The site on this TPR_REGION domain-containing protein from Ascarididae poses a mixed chemical problem. Its helices expose charged and polar side chains, including several arginines, alongside aliphatic and aromatic ones. A binder must cover nonpolar surface while compensating for the water it displaces from polar groups.

Target sequence: MFLVLERKLTKAIREKNDRLTSDLYVELGEEYRRVGDIKRALDRYSNGVQFAEHIDAHENAAFAHRAIAEISVDPG

Starting design, an 80-residue minibinder with two helices: PSAIERLTDQLEAMWDAMEQLEEELRAAQGSGSSPSASAELAALIRSLRASMDENSAALSRLTRATAEEEEEERRRRRSQ

All structures and changes in binding described here are computed rather than measured. Each trial mutates the template, meaning the best design so far, and is compared with it. Residues belong to the binder unless identified as the target's.

Trial 1 combines Trp15His and Thr63Leu. Put simply, the pair is predicted to make this binder stick more tightly. On helix 1, His15 still lies against target Glu6 and Arg7 but gives up the tryptophan's contact with target Leu3. On helix 2, Leu63 loses the threonine's hydrogen bond to target Asn47 and stays against target Ile13 and Phe51. Leucine plausibly suits these nonpolar neighbours better, although neither mutation is tested alone. Both enter the template.

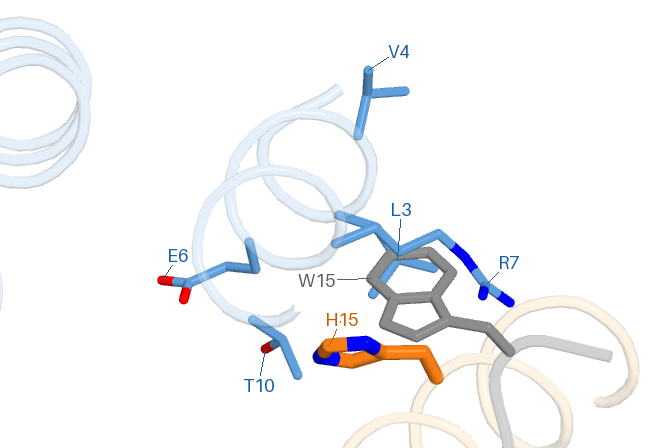
Trp15His is shown near target Leu3, Glu6 and Arg7, with the old side chain gray, the new one orange and target residues blue. Throughout, dashed lines are the polar contacts of just the one model drawn; the description keeps to bonds found in a majority of the models.

Trial 2 tests Ala13Val on helix 1. The computed verdict is unchanged binding. Neither side chain makes lasting contact with the target, so the extra bulk probably has nothing to cover. Ala13 stays.

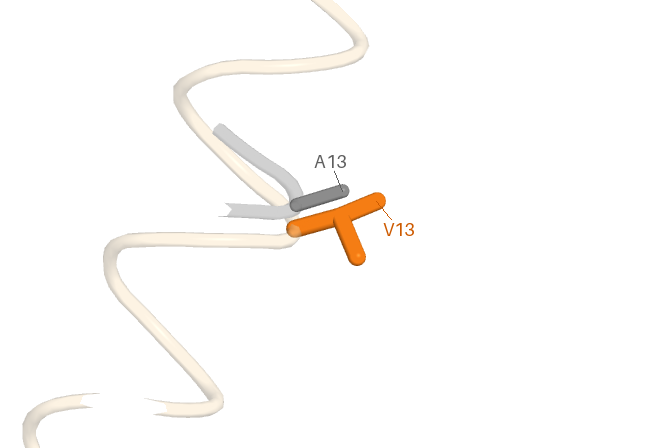
Ala13Val is shown with no target residue close enough to draw.

In trial 3, the Leu11His, His15Leu and Arg49Leu variant is expected to keep the template's affinity. Where Leu11 only grazes target Thr10, His11 rests against it and hydrogen-bonds to target Glu6. Leu15 keeps the histidine's partners. Leu49 removes a positive charge beside target Arg40 and also reaches target Phe2. Elsewhere, Thr8 loses its hydrogen bond to target Arg14, so gains and losses may cancel. The template stands.

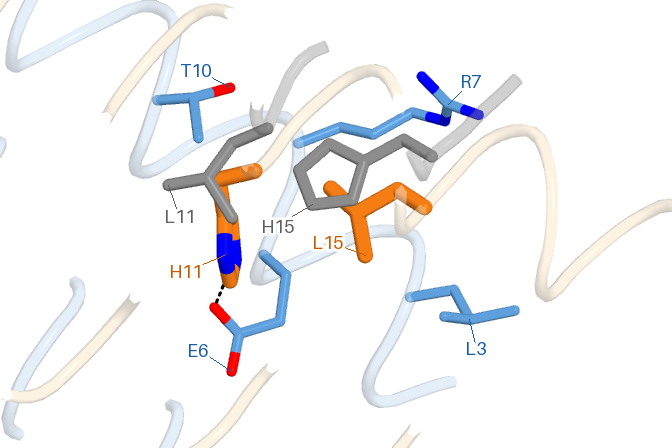
His15Leu and Leu11His are shown with target Leu3, Glu6, Arg7 and Thr10.

Trial 4 introduces Leu11Phe, Glu12Asn and Leu59Met, which together are predicted to make the binder stick far less tightly. In the template, Leu11 brushes target Thr10, Glu12 forms a salt bridge with target Arg14, and Leu59 sits against target Ile13. The variant cannot be placed reliably, so its contacts are unknown. Loss of the charge pair and crowding by phenylalanine are possible causes. All three mutations are discarded.

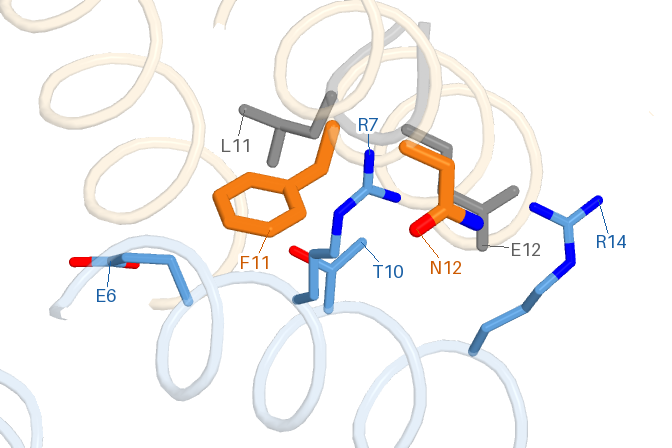
Glu12Asn and Leu11Phe are overlaid on the template's pose near target Glu6, Arg7, Thr10 and Arg14.

In trial 5, the modelled verdict on Arg46Glu with Glu71Lys is unchanged binding. Position 46 has no stable target partner before or after. Lys71 exchanges a marginal contact with target His54 for a salt bridge with target Asp56, perhaps too exposed to water to add much. Neither mutation is kept.

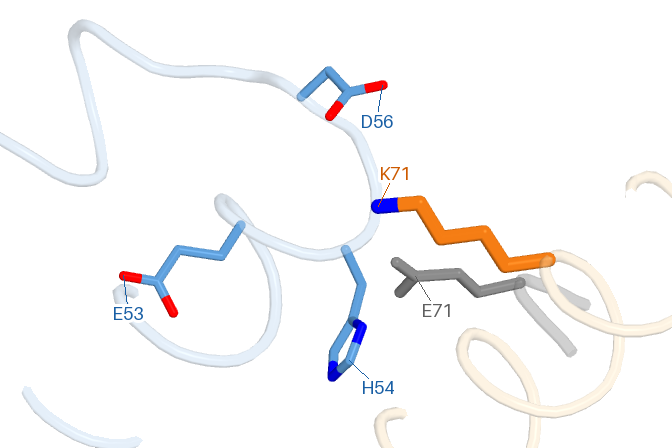
Glu71Lys is shown with target Glu53, His54 and Asp56.

In trial 6, the Met52Asn, Ala57Gln and Arg64Val variant is expected to gain affinity. Asn52 drops a faint contact with target Leu3. Gln57 reaches across where alanine does not, touching target Asp43 and hydrogen-bonding to target Asn47. Val64 gives up the arginine's hydrogen bond to target Gln50 but lies against both that residue and target Phe51. The new amide pairing and nonpolar contact may each help, though their shares cannot be separated. All three mutations are carried forward.

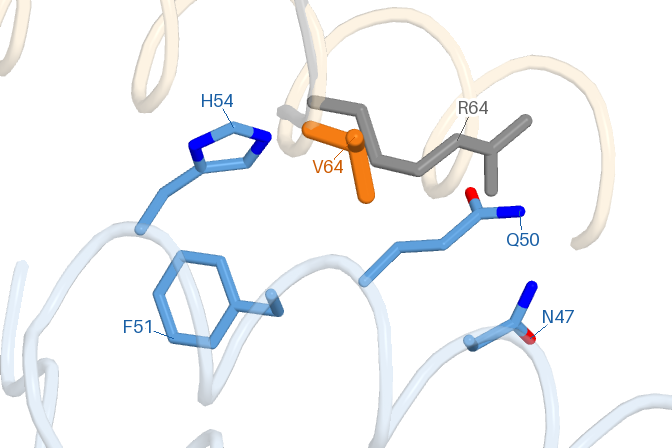
Arg64Val is shown with target Asn47, Gln50, Phe51 and His54.

Trial 7 pairs Glu19Ile with Leu63Lys. In short, they make the predicted grip on the target much weaker. In the template, Glu19 forms a salt bridge with target Arg7, while Leu63 nestles among target Ile13, Tyr25 and Phe51. No trustworthy arrangement emerges for the variant. Isoleucine cannot pair with a charge, and lysine would bring one into a nonpolar patch, so either could be responsible. The template is retained.

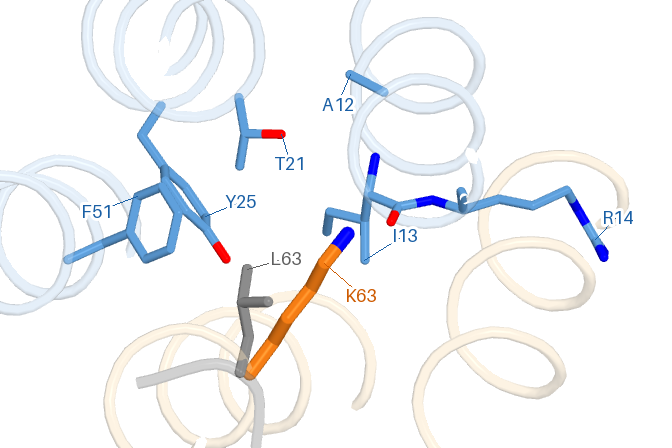
Leu63Lys is overlaid on the template's pose near target Ile13, Tyr25 and Phe51.

Trial 8 combines Arg49Ala, Ala67Arg and Ser79Asn, and the computed verdict is improved binding. Ala49 removes the positive charge next to target Arg40. Arg67 loses the alanine's contact with target Phe51, remains against target His54 and adds a salt bridge with target Asp18. Position 79 stays out of contact. Better charge matching at 49 and 67 is a reasonable inference, even though Ser56 and Ser60 lose hydrogen bonds. The three mutations join the template.

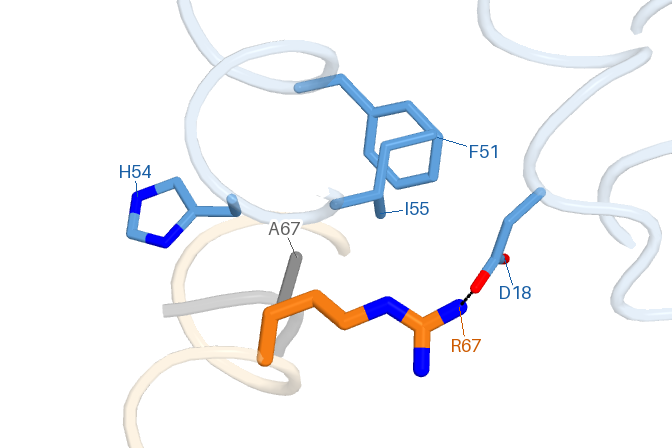
Ala67Arg is shown with target Asp18, Phe51, His54 and Ile55.

In trial 9, the variant carrying Glu71Lys alone is predicted to match the template's affinity. Glu71 has no persistent partner here, whereas lysine hydrogen-bonds to the backbone of target His54. As in trial 5, the new polar contact may only repay the cost of displacing water. Glu71 stays.

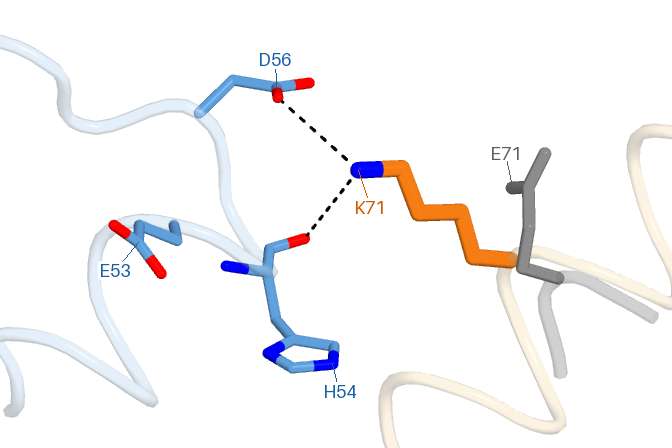
Glu71Lys is shown beside target Glu53, His54 and Asp56.

Trial 10 introduces Ser2Ala, Pro35Arg and Glu72Gln. Put simply, they are expected to make the binder stick less tightly. None of these positions, in the opening loop and helix 2, engages the target before or after, so the contacts do not explain the loss. The mutations are dropped.

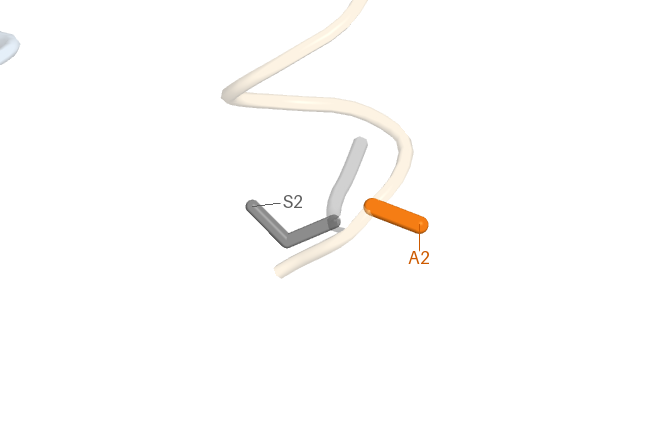
Ser2Ala is shown with no target residue within drawing range.

In trial 11, the predicted verdict on Glu68Ile is unchanged binding. Both side chains lean on target His54, which suggests that this contact does not need a charge. Neighbouring Arg67 gains contact with target Phe51 without evident benefit. Glu68 remains.

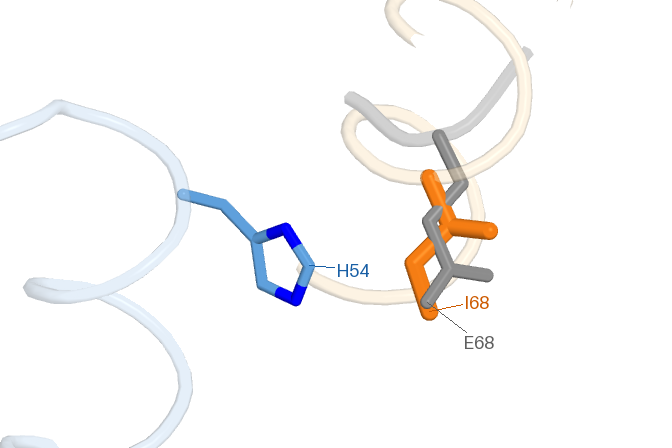
Glu68Ile is shown with target His54.

In trial 12, the Ser38Val, Arg76Ser and Arg78Gly variant is expected to lose affinity. Old and new residues alike lack lasting target contacts, so the interface offers no explanation. Serine and glycine favor helices less than arginine does, which might matter for helix 2. The template stands.

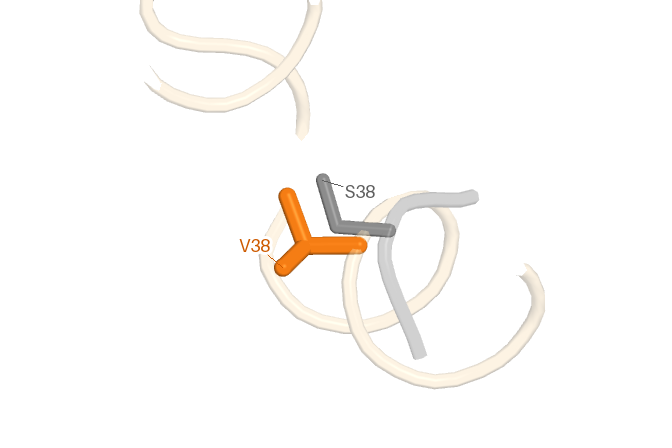
Ser38Val is shown with no target residue near enough to include.

Trial 13 tests Arg67Lys, which is predicted to make the binder stick more tightly. Lysine preserves the salt bridge with target Asp18 and the contact with target His54, and also settles against target Phe51 and Ile55. Its slim hydrocarbon chain probably fits this nonpolar surface better than arginine with its broad guanidinium group, while still delivering a positive charge. This gain belongs to a single mutation, and Lys67 enters the template.

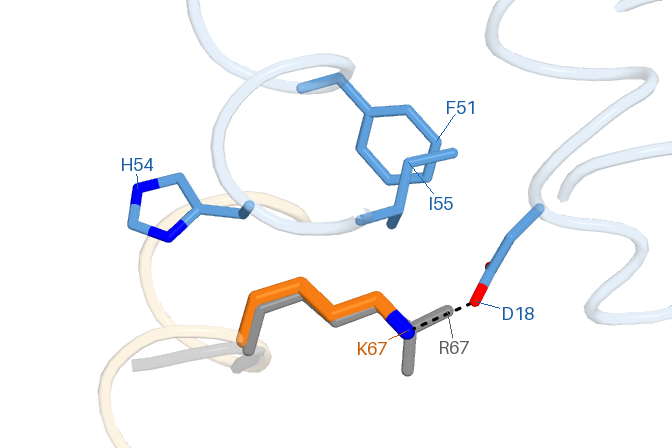
Arg67Lys is shown with target Asp18, Phe51, His54 and Ile55.

In trial 14, the modelled verdict on Ser60Ala is unchanged binding. Alanine still touches target Asn47 but loses the hydrogen bond to it, while Gln57 gains one to target Arg44. Either the hydroxyl contributes little or the new bond compensates. Ser60 is retained.

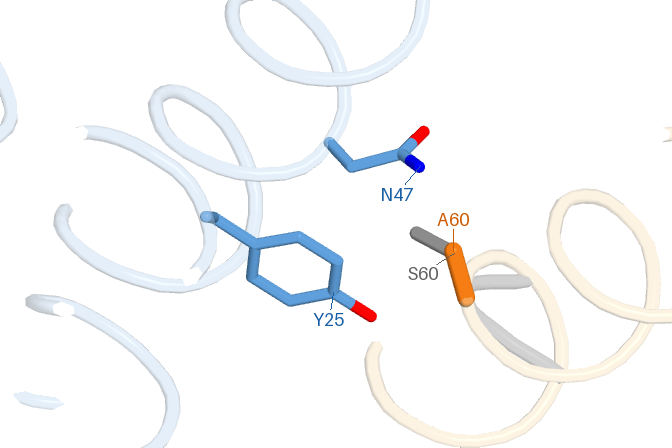
Ser60Ala is shown with target Tyr25 and Asn47.

In trial 15, the Arg46Glu, Lys67Arg and Glu71Lys variant is predicted to lose affinity. Arg67 keeps the salt bridge with target Asp18 but leaves target Phe51 and Ile55, and Lys71 loses the glutamate's hydrogen bond to target His54. New salt bridges, from Glu46 to target Arg40 and from Asp53 to target Arg44, apparently fail to compensate. Trials 5 and 13 point to position 67 as the likeliest cause. No mutation is kept.

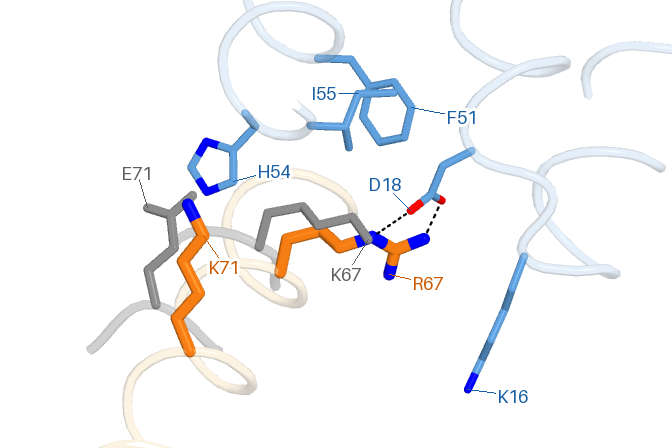
Lys67Arg and Glu71Lys are shown with target Asp18, Phe51, His54 and Ile55.

Trial 16 combines Leu11Gln, Lys67Arg and Arg78Gly, which are expected to make the binder stick less tightly. Gln11 turns a glancing contact with target Thr10 into a hydrogen bond, and position 78 remains unengaged. Arg67 retains only its salt bridge with target Asp18, and Glu71 loses its bond to target His54. Lost packing at 67 is again a likely cause, though glycine may also loosen the helix. The template is unchanged.

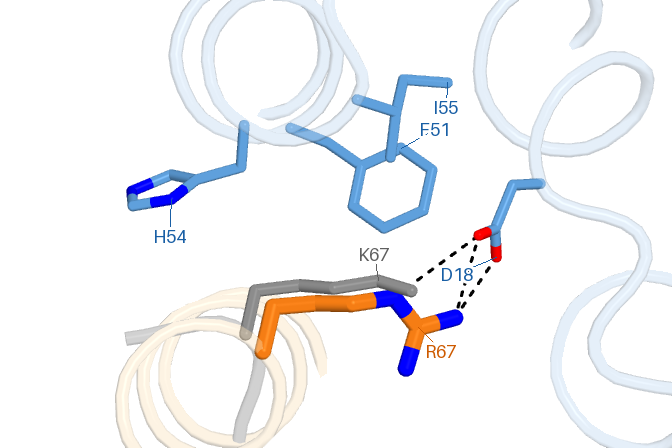
Lys67Arg is shown beside target Asp18, Phe51, His54 and Ile55.

The best design overall comes from trial 13 and is predicted to bind far better than the starting design. It carries Trp15His, Arg49Ala, Met52Asn, Ala57Gln, Thr63Leu, Arg64Val, Ala67Lys and Ser79Asn.

Final sequence: PSAIERLTDQLEAMHDAMEQLEEELRAAQGSGSSPSASAELAALIRSLAASNDENSQALSRLLVATKEEEEEERRRRRNQ

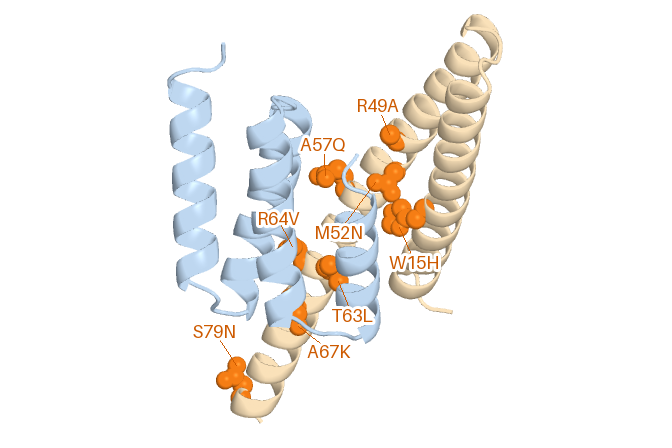
The final complex is shown with the target pale blue, the binder pale orange and side chains that differ from the start as orange spheres.

The predictions favor a binder that meets the target's arginines with acids: Asp9 and Glu12 for target Arg14, Asp16 and Glu19 for target Arg7, and Asp53 for target Arg40. They favor nonpolar side chains at 59 and 63 over the target's Ile13 and Phe51 patch, and a hydrogen-bonding group such as Gln57 facing target Asn47, although these preferences rest on modelled contacts and grouped mutations. The clearest preference is for lysine over arginine at 67, where it combines a salt bridge to target Asp18 with nonpolar packing. Positions 60, 68 and 71 tolerate the substitutions tried, and extra polar contacts do not reliably help. The changes to avoid appear to be removing the acids at 12 and 19, placing a charge at 63 and, more tentatively, setting a positive residue beside target Arg40.